Swapping residues in an antibody Fv against antibiotic biosynthesis monooxygenase

The target is a bacterial antibiotic biosynthesis monooxygenase: MITRVVKLTIDSHHVEEFIKTFESKQKDIAKFAGCQKVELLYDVACPNILYTISHWDTEDHLQDYRDSGFFEDTWTTVKKLFAGKPEAWSLKQVEA

The starting Fv, with VH and VL each numbered sequentially, is: VH: DVQLQESGPSLVKPSQTLSLTCSVTGDSISKSPWSWIRKFPGNRLEYMGYVRKDGSAFYNPSLKSRISITRDTSKNQYYLDLNSVTTEDTATYYCANENLEYWGQGTLVTVSA VL: DIVLTQSPATLSVTPGNSVSLSCRASQSVKVNLHWYQQKSHESPRLLIKYADELVSGIPSRFRGRGRGTRFRLSINSVETEDFGMYFCQQSDSRITTFGGGTKLEIK

Here is the predicted structure of the unmutated complex.
Amino acid sequence: MITRVVKLTIDSHHVEEFIKTFESKQKDIAKFAGCQKVELLYDVACPNILYTISHWDTEDHLQDYRDSGFFEDTWTTVKKLFAGKPEAWSLKQVEA
Amino acid sequence: DVQLQESGPSLVKPSQTLSLTCSVTGDSISKSPWSWIRKFPGNRLEYMGYVRKDGSAFYNPSLKSRISITRDTSKNQYYLDLNSVTTEDTATYYCANENLEYWGQGTLVTVSA
Amino acid sequence: DIVLTQSPATLSVTPGNSVSLSCRASQSVKVNLHWYQQKSHESPRLLIKYADELVSGIPSRFRGRGRGTRFRLSINSVETEDFGMYFCQQSDSRITTFGGGTKLEIK
Repeated sequence: MITRVVKLTIDSHHVEEFIKTFESKQKDIAKFAGCQKVELLYDVACPNILYTISHWDTEDHLQDYRDSGFFEDTWTTVKKLFAGKPEAWSLKQVEA
Repeated sequence: DVQLQESGPSLVKPSQTLSLTCSVTGDSISKSPWSWIRKFPGNRLEYMGYVRKDGSAFYNPSLKSRISITRDTSKNQYYLDLNSVTTEDTATYYCANENLEYWGQGTLVTVSA
Repeated sequence: DIVLTQSPATLSVTPGNSVSLSCRASQSVKVNLHWYQQKSHESPRLLIKYADELVSGIPSRFRGRGRGTRFRLSINSVETEDFGMYFCQQSDSRITTFGGGTKLEIK
């Protein structure tokens, strides 16, 4: 299980537009093979900082999504709304 | 409009390599994955694999030792090579886009002595 | 591999009547199940994507439903151009698979 976290700093004038765009795509992301869940969160203190959290069965599944034409089109659309460099992490739960 | 067209020989001898070309117009093959599918006599469809944006490929494990999918982005073409064919590889071969929405017309390849 | 079992293998119908085709998956594919039509000497034509989304340009007499392991394609008031083969396809695993098909033929 891979948890993919992406931190996006959005132009404060375009936060509502970004949220609507992401929500229109969120169900489509969840349809990719190996995708278990997709969430959008905002930083309470800085609401123009948003996080996407997605869960993938394997690194290969995440890479297949990131290689897709869907991802290419989505990223091209949303990067116009960024006010800062995106940051991303691919994480595994620490096993007890 | 995305269009795909398969080309290659219609007859291949056993033990040889089956080689096909898919020519794509109306989209760039460098932007997304592109697939090969075949249909056997009796209407069974088999997904063979795809080539990724970076030129690497994913293959159906049933074919992994025999299959190669490659591309030439300058010609907007991608290719199927299937090694060591037998009569069981006789099928209609299709190329298709990532989501299998656009398909080529299909080309029948007969493997016969 | 995820096995898709289609039934019936052949379905005979008089034009104007309605039919329903079945696709059963060996494990849950969520909504990642798609329906194709293939007529003789033609390439597969995508009709329904993601269980119930009608593809642009496909007549509204086609309707998909289902989730998990059980899916159906309905054709309301079958027309003469609807005869041919129908396949389901799953995209929930890295290796996409197809059902064995249902032949829709004139009664």

Nothing here rests on measurement; every structure and every effect on binding is a prediction.

Each candidate is compared with the template, the best design so far, beginning with the starting Fv. VL Y50, in CDR-L2, rests against target K31. Does VL Y50L leave the target bound more firmly?

Result: No, far less firmly, by prediction. The candidate has no reliable pose. An aromatic ring offers a lysine a broad, flat surface, which branched leucine probably cannot replace.

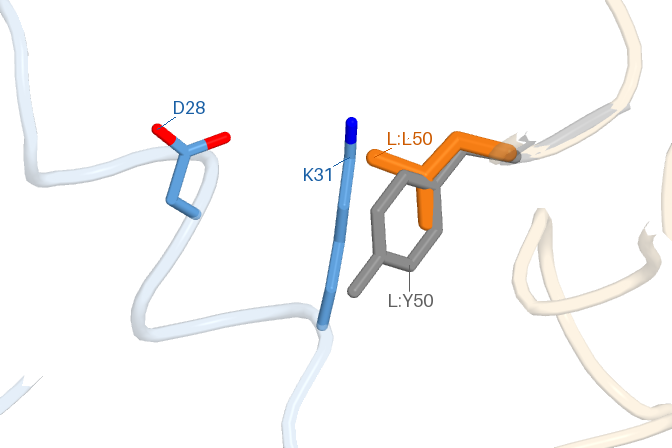
VL Y50L is laid onto the template's pose near target D28 and K31, with the old side chain gray, the new one orange and target residues blue. These views use one predicted model apiece and draw its polar contacts as dashes; the description keeps to bonds found in a majority of the models.

VL Y50Q puts an amide in place of the same ring beside target K31. What is the impact on binding strength?

Result: Predicted strength decreases, and the pose is uncertain. Glutamine can form hydrogen bonds, but that apparently does not make up for the ring.

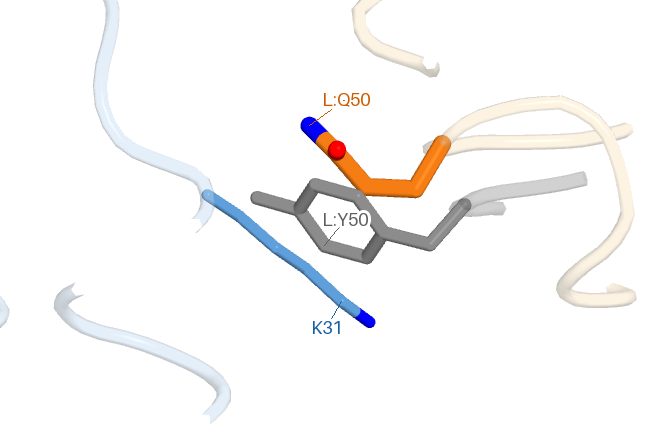
VL Y50Q is shown with target K31.

VH R52, in CDR-H2, forms a salt bridge with target D64. With VH R52E, is binding tightened or loosened?

Result: Greatly loosened, by the look of the prediction. No dependable pose emerges. The swap brings a negative charge toward target D64 and D67, likely turning attraction into repulsion.

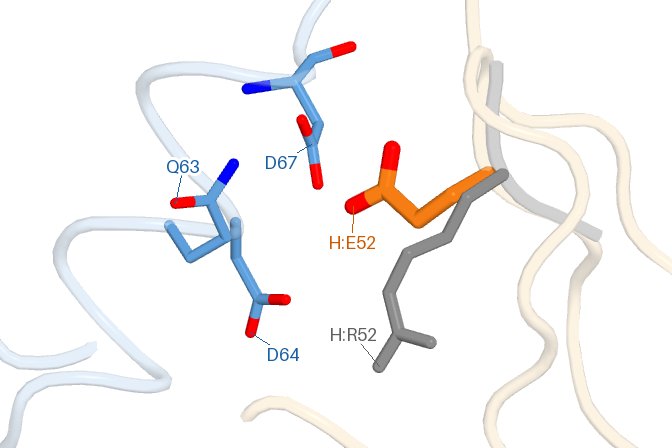
VH R52E is laid onto the template's pose near target Q63, D64 and D67.

VH R52K replaces the arginine that pairs with target D64 with another positive residue. Is the target held more firmly?

Result: Yes, the prediction is for a firmer hold, and VH R52K enters the template. The lysine gives up the bridge to target D64 and only grazes D67. It keeps a positive charge near these acids, but the contacts do not explain the gain.

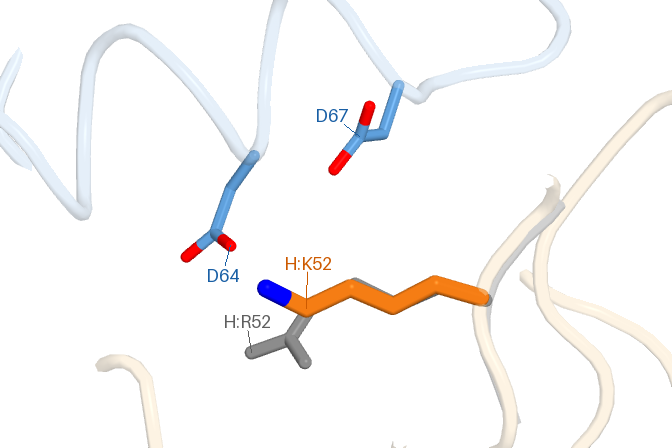
VH R52K is shown with target D64 and D67.

VH E98, in CDR-H3, lies against target S68 and hydrogen-bonds to the backbone of G69. How does VH E98P affect binding strength?

Result: Computed strength falls sharply, with no trustworthy pose. Proline lacks glutamate's polar tip and restricts the backbone, so it may both remove the bond and reshape this short loop.

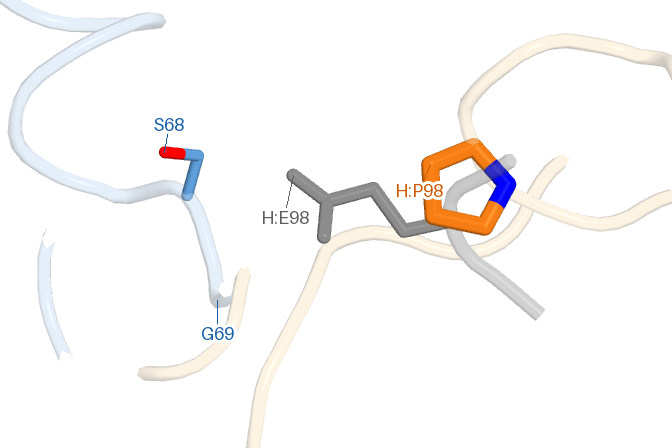
VH E98P is shown with target S68 and G69.

VL Y50G removes the side chain that rests on target K31. Does binding tighten or loosen?

Result: It is predicted to loosen greatly, and the Fv cannot be placed with confidence. Glycine presumably leaves a gap where the ring supported the lysine.

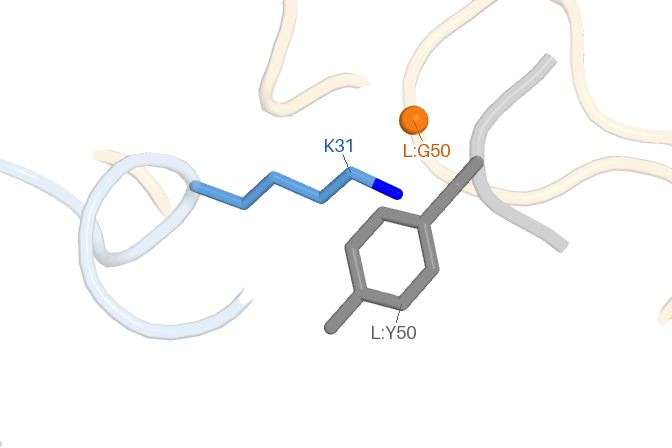
VL Y50G is shown with target K31.

VL V31, in CDR-L1, also presses against target K31 in the current template. Does VL V31N give a firmer grip?

Result: No, the expected grip is far weaker, and the pose is unresolved. A polar amide is probably a poor partner for the hydrocarbon stem of the lysine.

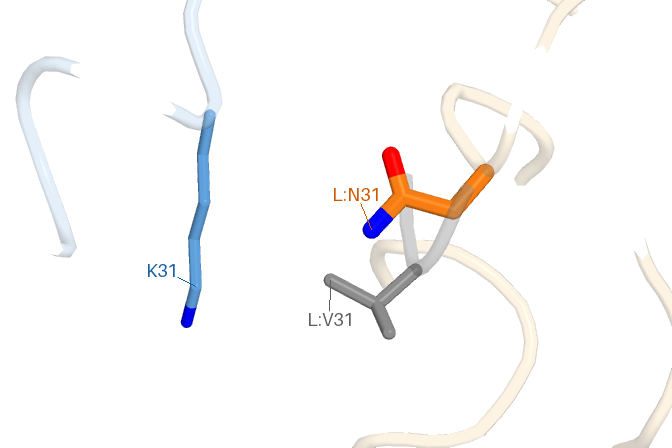
VL V31N is shown with target K31.

VL Y50T trades the ring against target K31 for a small side chain bearing a hydroxyl. What happens to binding strength?

Result: Predicted strength drops steeply. Threonine still touches target K31 and VL K30 gains a salt bridge with target D57, while VL R94 loses its packing against target H61. Merely touching the lysine seems insufficient, and a hydroxyl does not stand in for the ring.

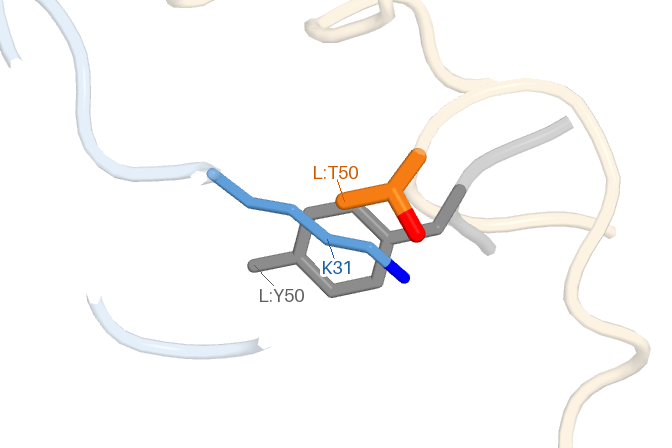
VL Y50T is shown with target K31.

On the other chain, VH Y50 in CDR-H2 hydrogen-bonds to target D64. With VH Y50D, is binding tighter or looser?

Result: Much looser, as modelled, with no convincing pose. A hydrogen-bond donor gives way to an acid facing another acid, so charge repulsion is a likely cause.

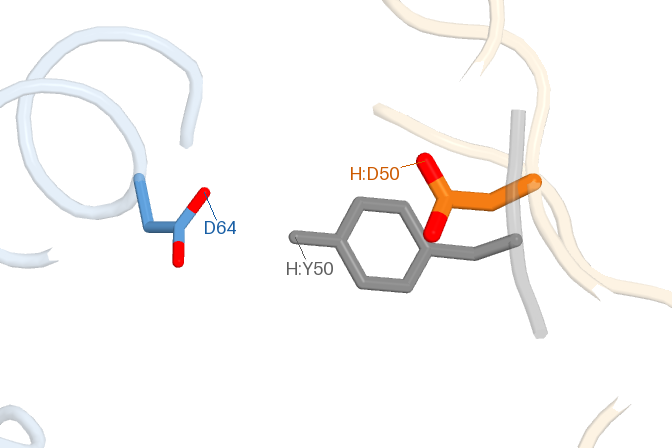
VH Y50D is shown with target D64.

VH P33, in CDR-H1, sits against target D67 and S68. Does VH P33Y leave the target more firmly bound?

Result: No, much less firmly in the prediction, which settles on no clear pose. Tyrosine may be too bulky for this close approach, and the loop may also miss proline's rigidity.

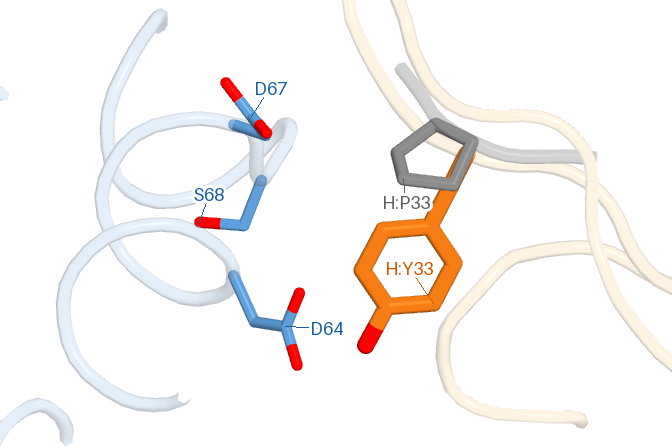
VH P33Y is shown with target D64, D67 and S68.

VL V31I adds a carbon to the valine that meets target K31. What is the effect on binding strength?

Result: Predicted strength is essentially unaffected, and the template keeps valine. Isoleucine maintains the contact with target K31, although VH Y50 loses its bond to target D64 and VL R94 its packing against target H61. Set beside asparagine, this suggests that the position prefers a nonpolar side chain and gains nothing from extra size.

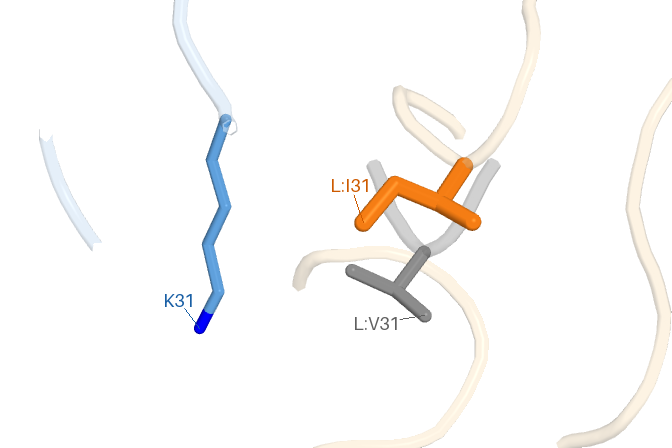
VL V31I is shown with target K31.

VL K30, in CDR-L1, hydrogen-bonds to the backbone of target C35. Does VL K30R tighten or loosen binding?

Result: Binding is predicted to tighten, and VL K30R joins VH R52K in the template. Arginine bonds to the backbone of target A30 and F32 as well as C35. Its broad guanidinium group can donate to several carbonyl oxygens at once, which probably suits this spot where a target helix runs into a loop.

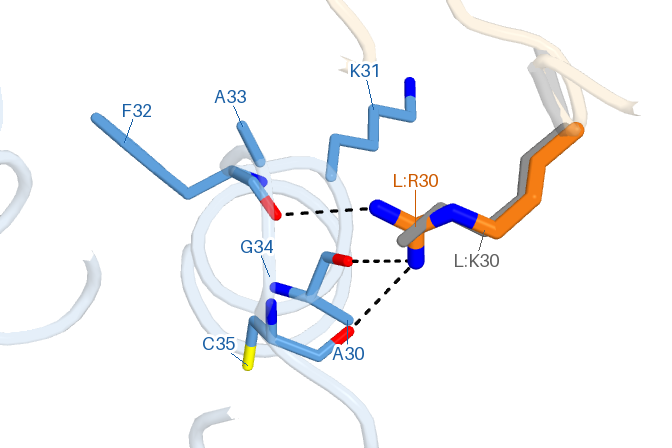
VL K30R is shown with target residues A30 through C35.

VH Y50K puts lysine in place of the tyrosine that bonds to target D64. Is the target bound more firmly?

Result: Yes, more firmly by prediction, and VH Y50K is carried forward too. The lysine makes no lasting contact with the target, so direct bonds do not account for the gain. Since aspartate fared so poorly here, longer-range attraction to the acidic patch around target D64 is plausible.

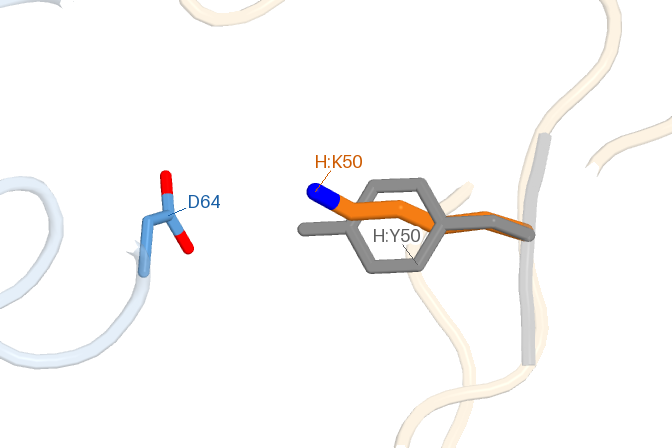
VH Y50K is shown with target D64.

VL D92, in CDR-L3, only brushes target A33 and G34. How does VL D92Y change binding strength?

Result: Computed strength decreases, despite new contacts. Tyrosine lies against target A33 and H61, hydrogen-bonds to D57, and bonds through its backbone to H61. VH K53 gains a bond to the target S68 backbone, and VL R30 reaches target Q36 and forms a salt bridge with D57. However, VL R30 loses its bond to target A30, and VH P33 comes away from target D67 and S68. The bulky ring may shift the Fv, costing more than it adds.

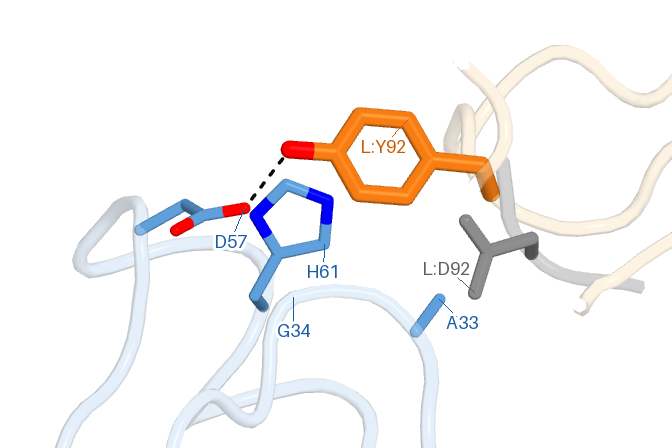
VL D92Y is shown with target A33, G34, D57 and H61.

The template now carries VH Y50K + VH R52K + VL K30R, and VL Y50 still rests on target K31. In this setting, does VL Y50L tighten or loosen binding?

Result: The prediction is again much looser. This time leucine does pack against target K31, and VL V31 picks up a contact with it too. That points to the ring itself, perhaps through attraction between its face and the lysine's positive charge, as what the site favors.

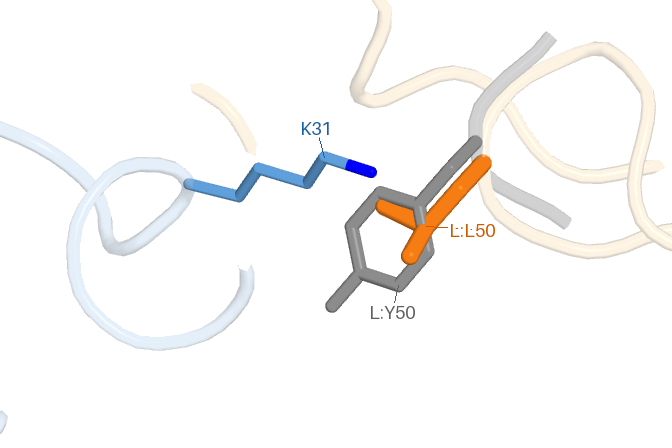
VL Y50L is shown with target K31.

VH K53, in CDR-H2, bonds to the backbone of target R66, lies along D67 and forms a salt bridge with E72. Does VH K53R hold the target more firmly?

Result: No, about as firmly, according to the prediction, so lysine stays. Arginine keeps those contacts, adds a bond to the target D67 backbone and packs against E72. Meanwhile VH D54 comes close to target D67, and repulsion between these acids may cancel the benefit.

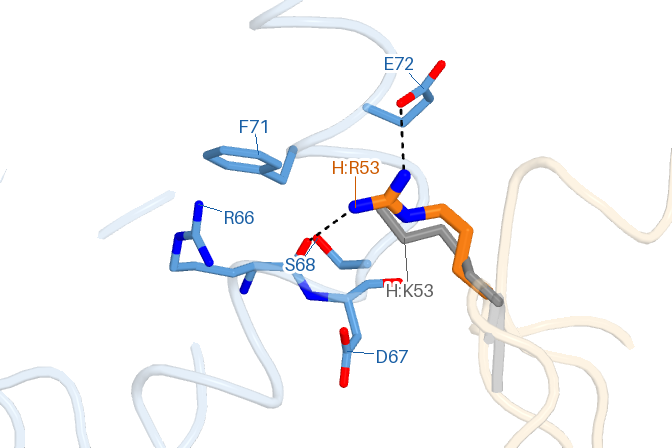
VH K53R is shown with target R66, D67, S68, F71 and E72.

In the current template, VH K52 forms a salt bridge with target D67. What does VH K52R, which restores the starting residue, do to binding strength?

Result: Predicted strength is about unchanged, and the template keeps lysine. Arginine makes the same bridge to target D67. Positive charge seems to be the main requirement, and lysine's earlier advantage may have depended on the surrounding residues.

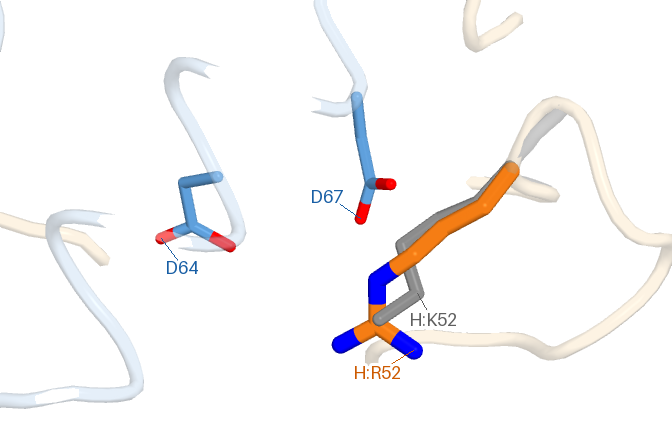
VH K52R is shown with target D64 and D67.

VL R30 bonds to the backbone of target A30, F32 and C35. With VL R30L, is binding tightened or loosened?

Result: Greatly loosened, by prediction. Leucine keeps no stable contact with the target. Its side chain has no hydrogen-bond donors, so the carbonyls likely go without a partner.

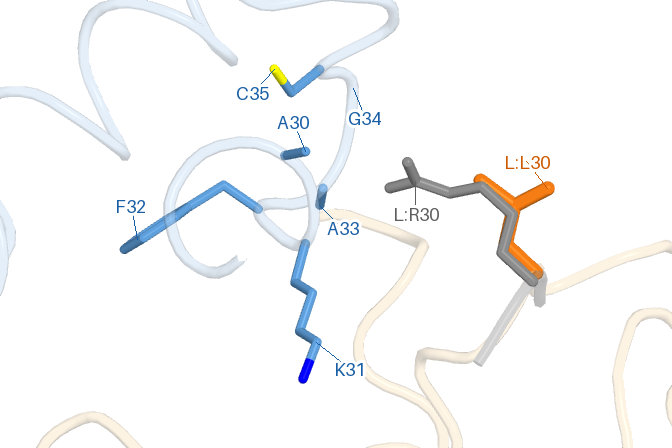
VL R30L is shown with target residues A30 through C35.

The best design carries VH Y50K + VH R52K + VL K30R. Its interface is modelled with confidence, and it is predicted to bind far more strongly than the starting Fv.

Its sequence is: VH: DVQLQESGPSLVKPSQTLSLTCSVTGDSISKSPWSWIRKFPGNRLEYMGKVKKDGSAFYNPSLKSRISITRDTSKNQYYLDLNSVTTEDTATYYCANENLEYWGQGTLVTVSA VL: DIVLTQSPATLSVTPGNSVSLSCRASQSVRVNLHWYQQKSHESPRLLIKYADELVSGIPSRFRGRGRGTRFRLSINSVETEDFGMYFCQQSDSRITTFGGGTKLEIK

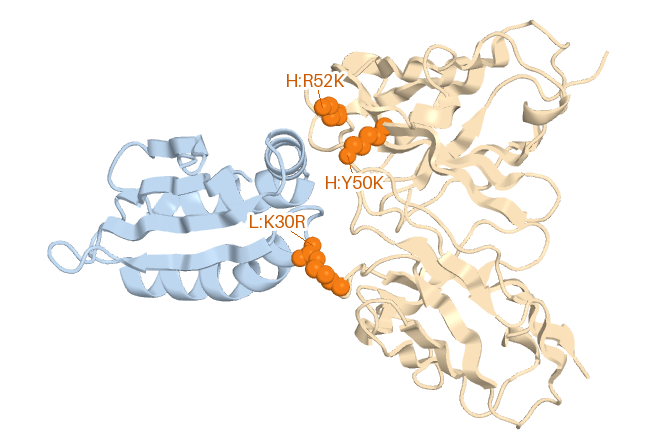
The whole final complex shows the target in pale blue, the binder in pale orange and the side chains that differ from the start as orange spheres.

Around target A30 to C35, the predictions favor arginine at VL 30 to bond with the backbone, tyrosine at VL 50 against target K31, and valine or isoleucine at VL 31. VL N32 bonds to the backbone of target K31 and VL E53 pairs with its charge, though neither was varied.

Along the acidic stretch from target D60 to E72, the predictions favor positive charge: lysine at VH 50, and lysine or arginine at VH 52 and VH 53. They also favor keeping the compact VH P33 against target D67 and S68, and VH E98 against target S68 and G69. VL R94, also untested, forms salt bridges with target D60 and D64.

The predictions argue against acids at VH 50 or VH 52, tyrosine at VH 33 or VL 92, proline at VH 98, asparagine at VL 31, leucine at VL 30, and losing the ring at VL 50. On this target, suitable charge and shape appear to matter more than simply adding contacts.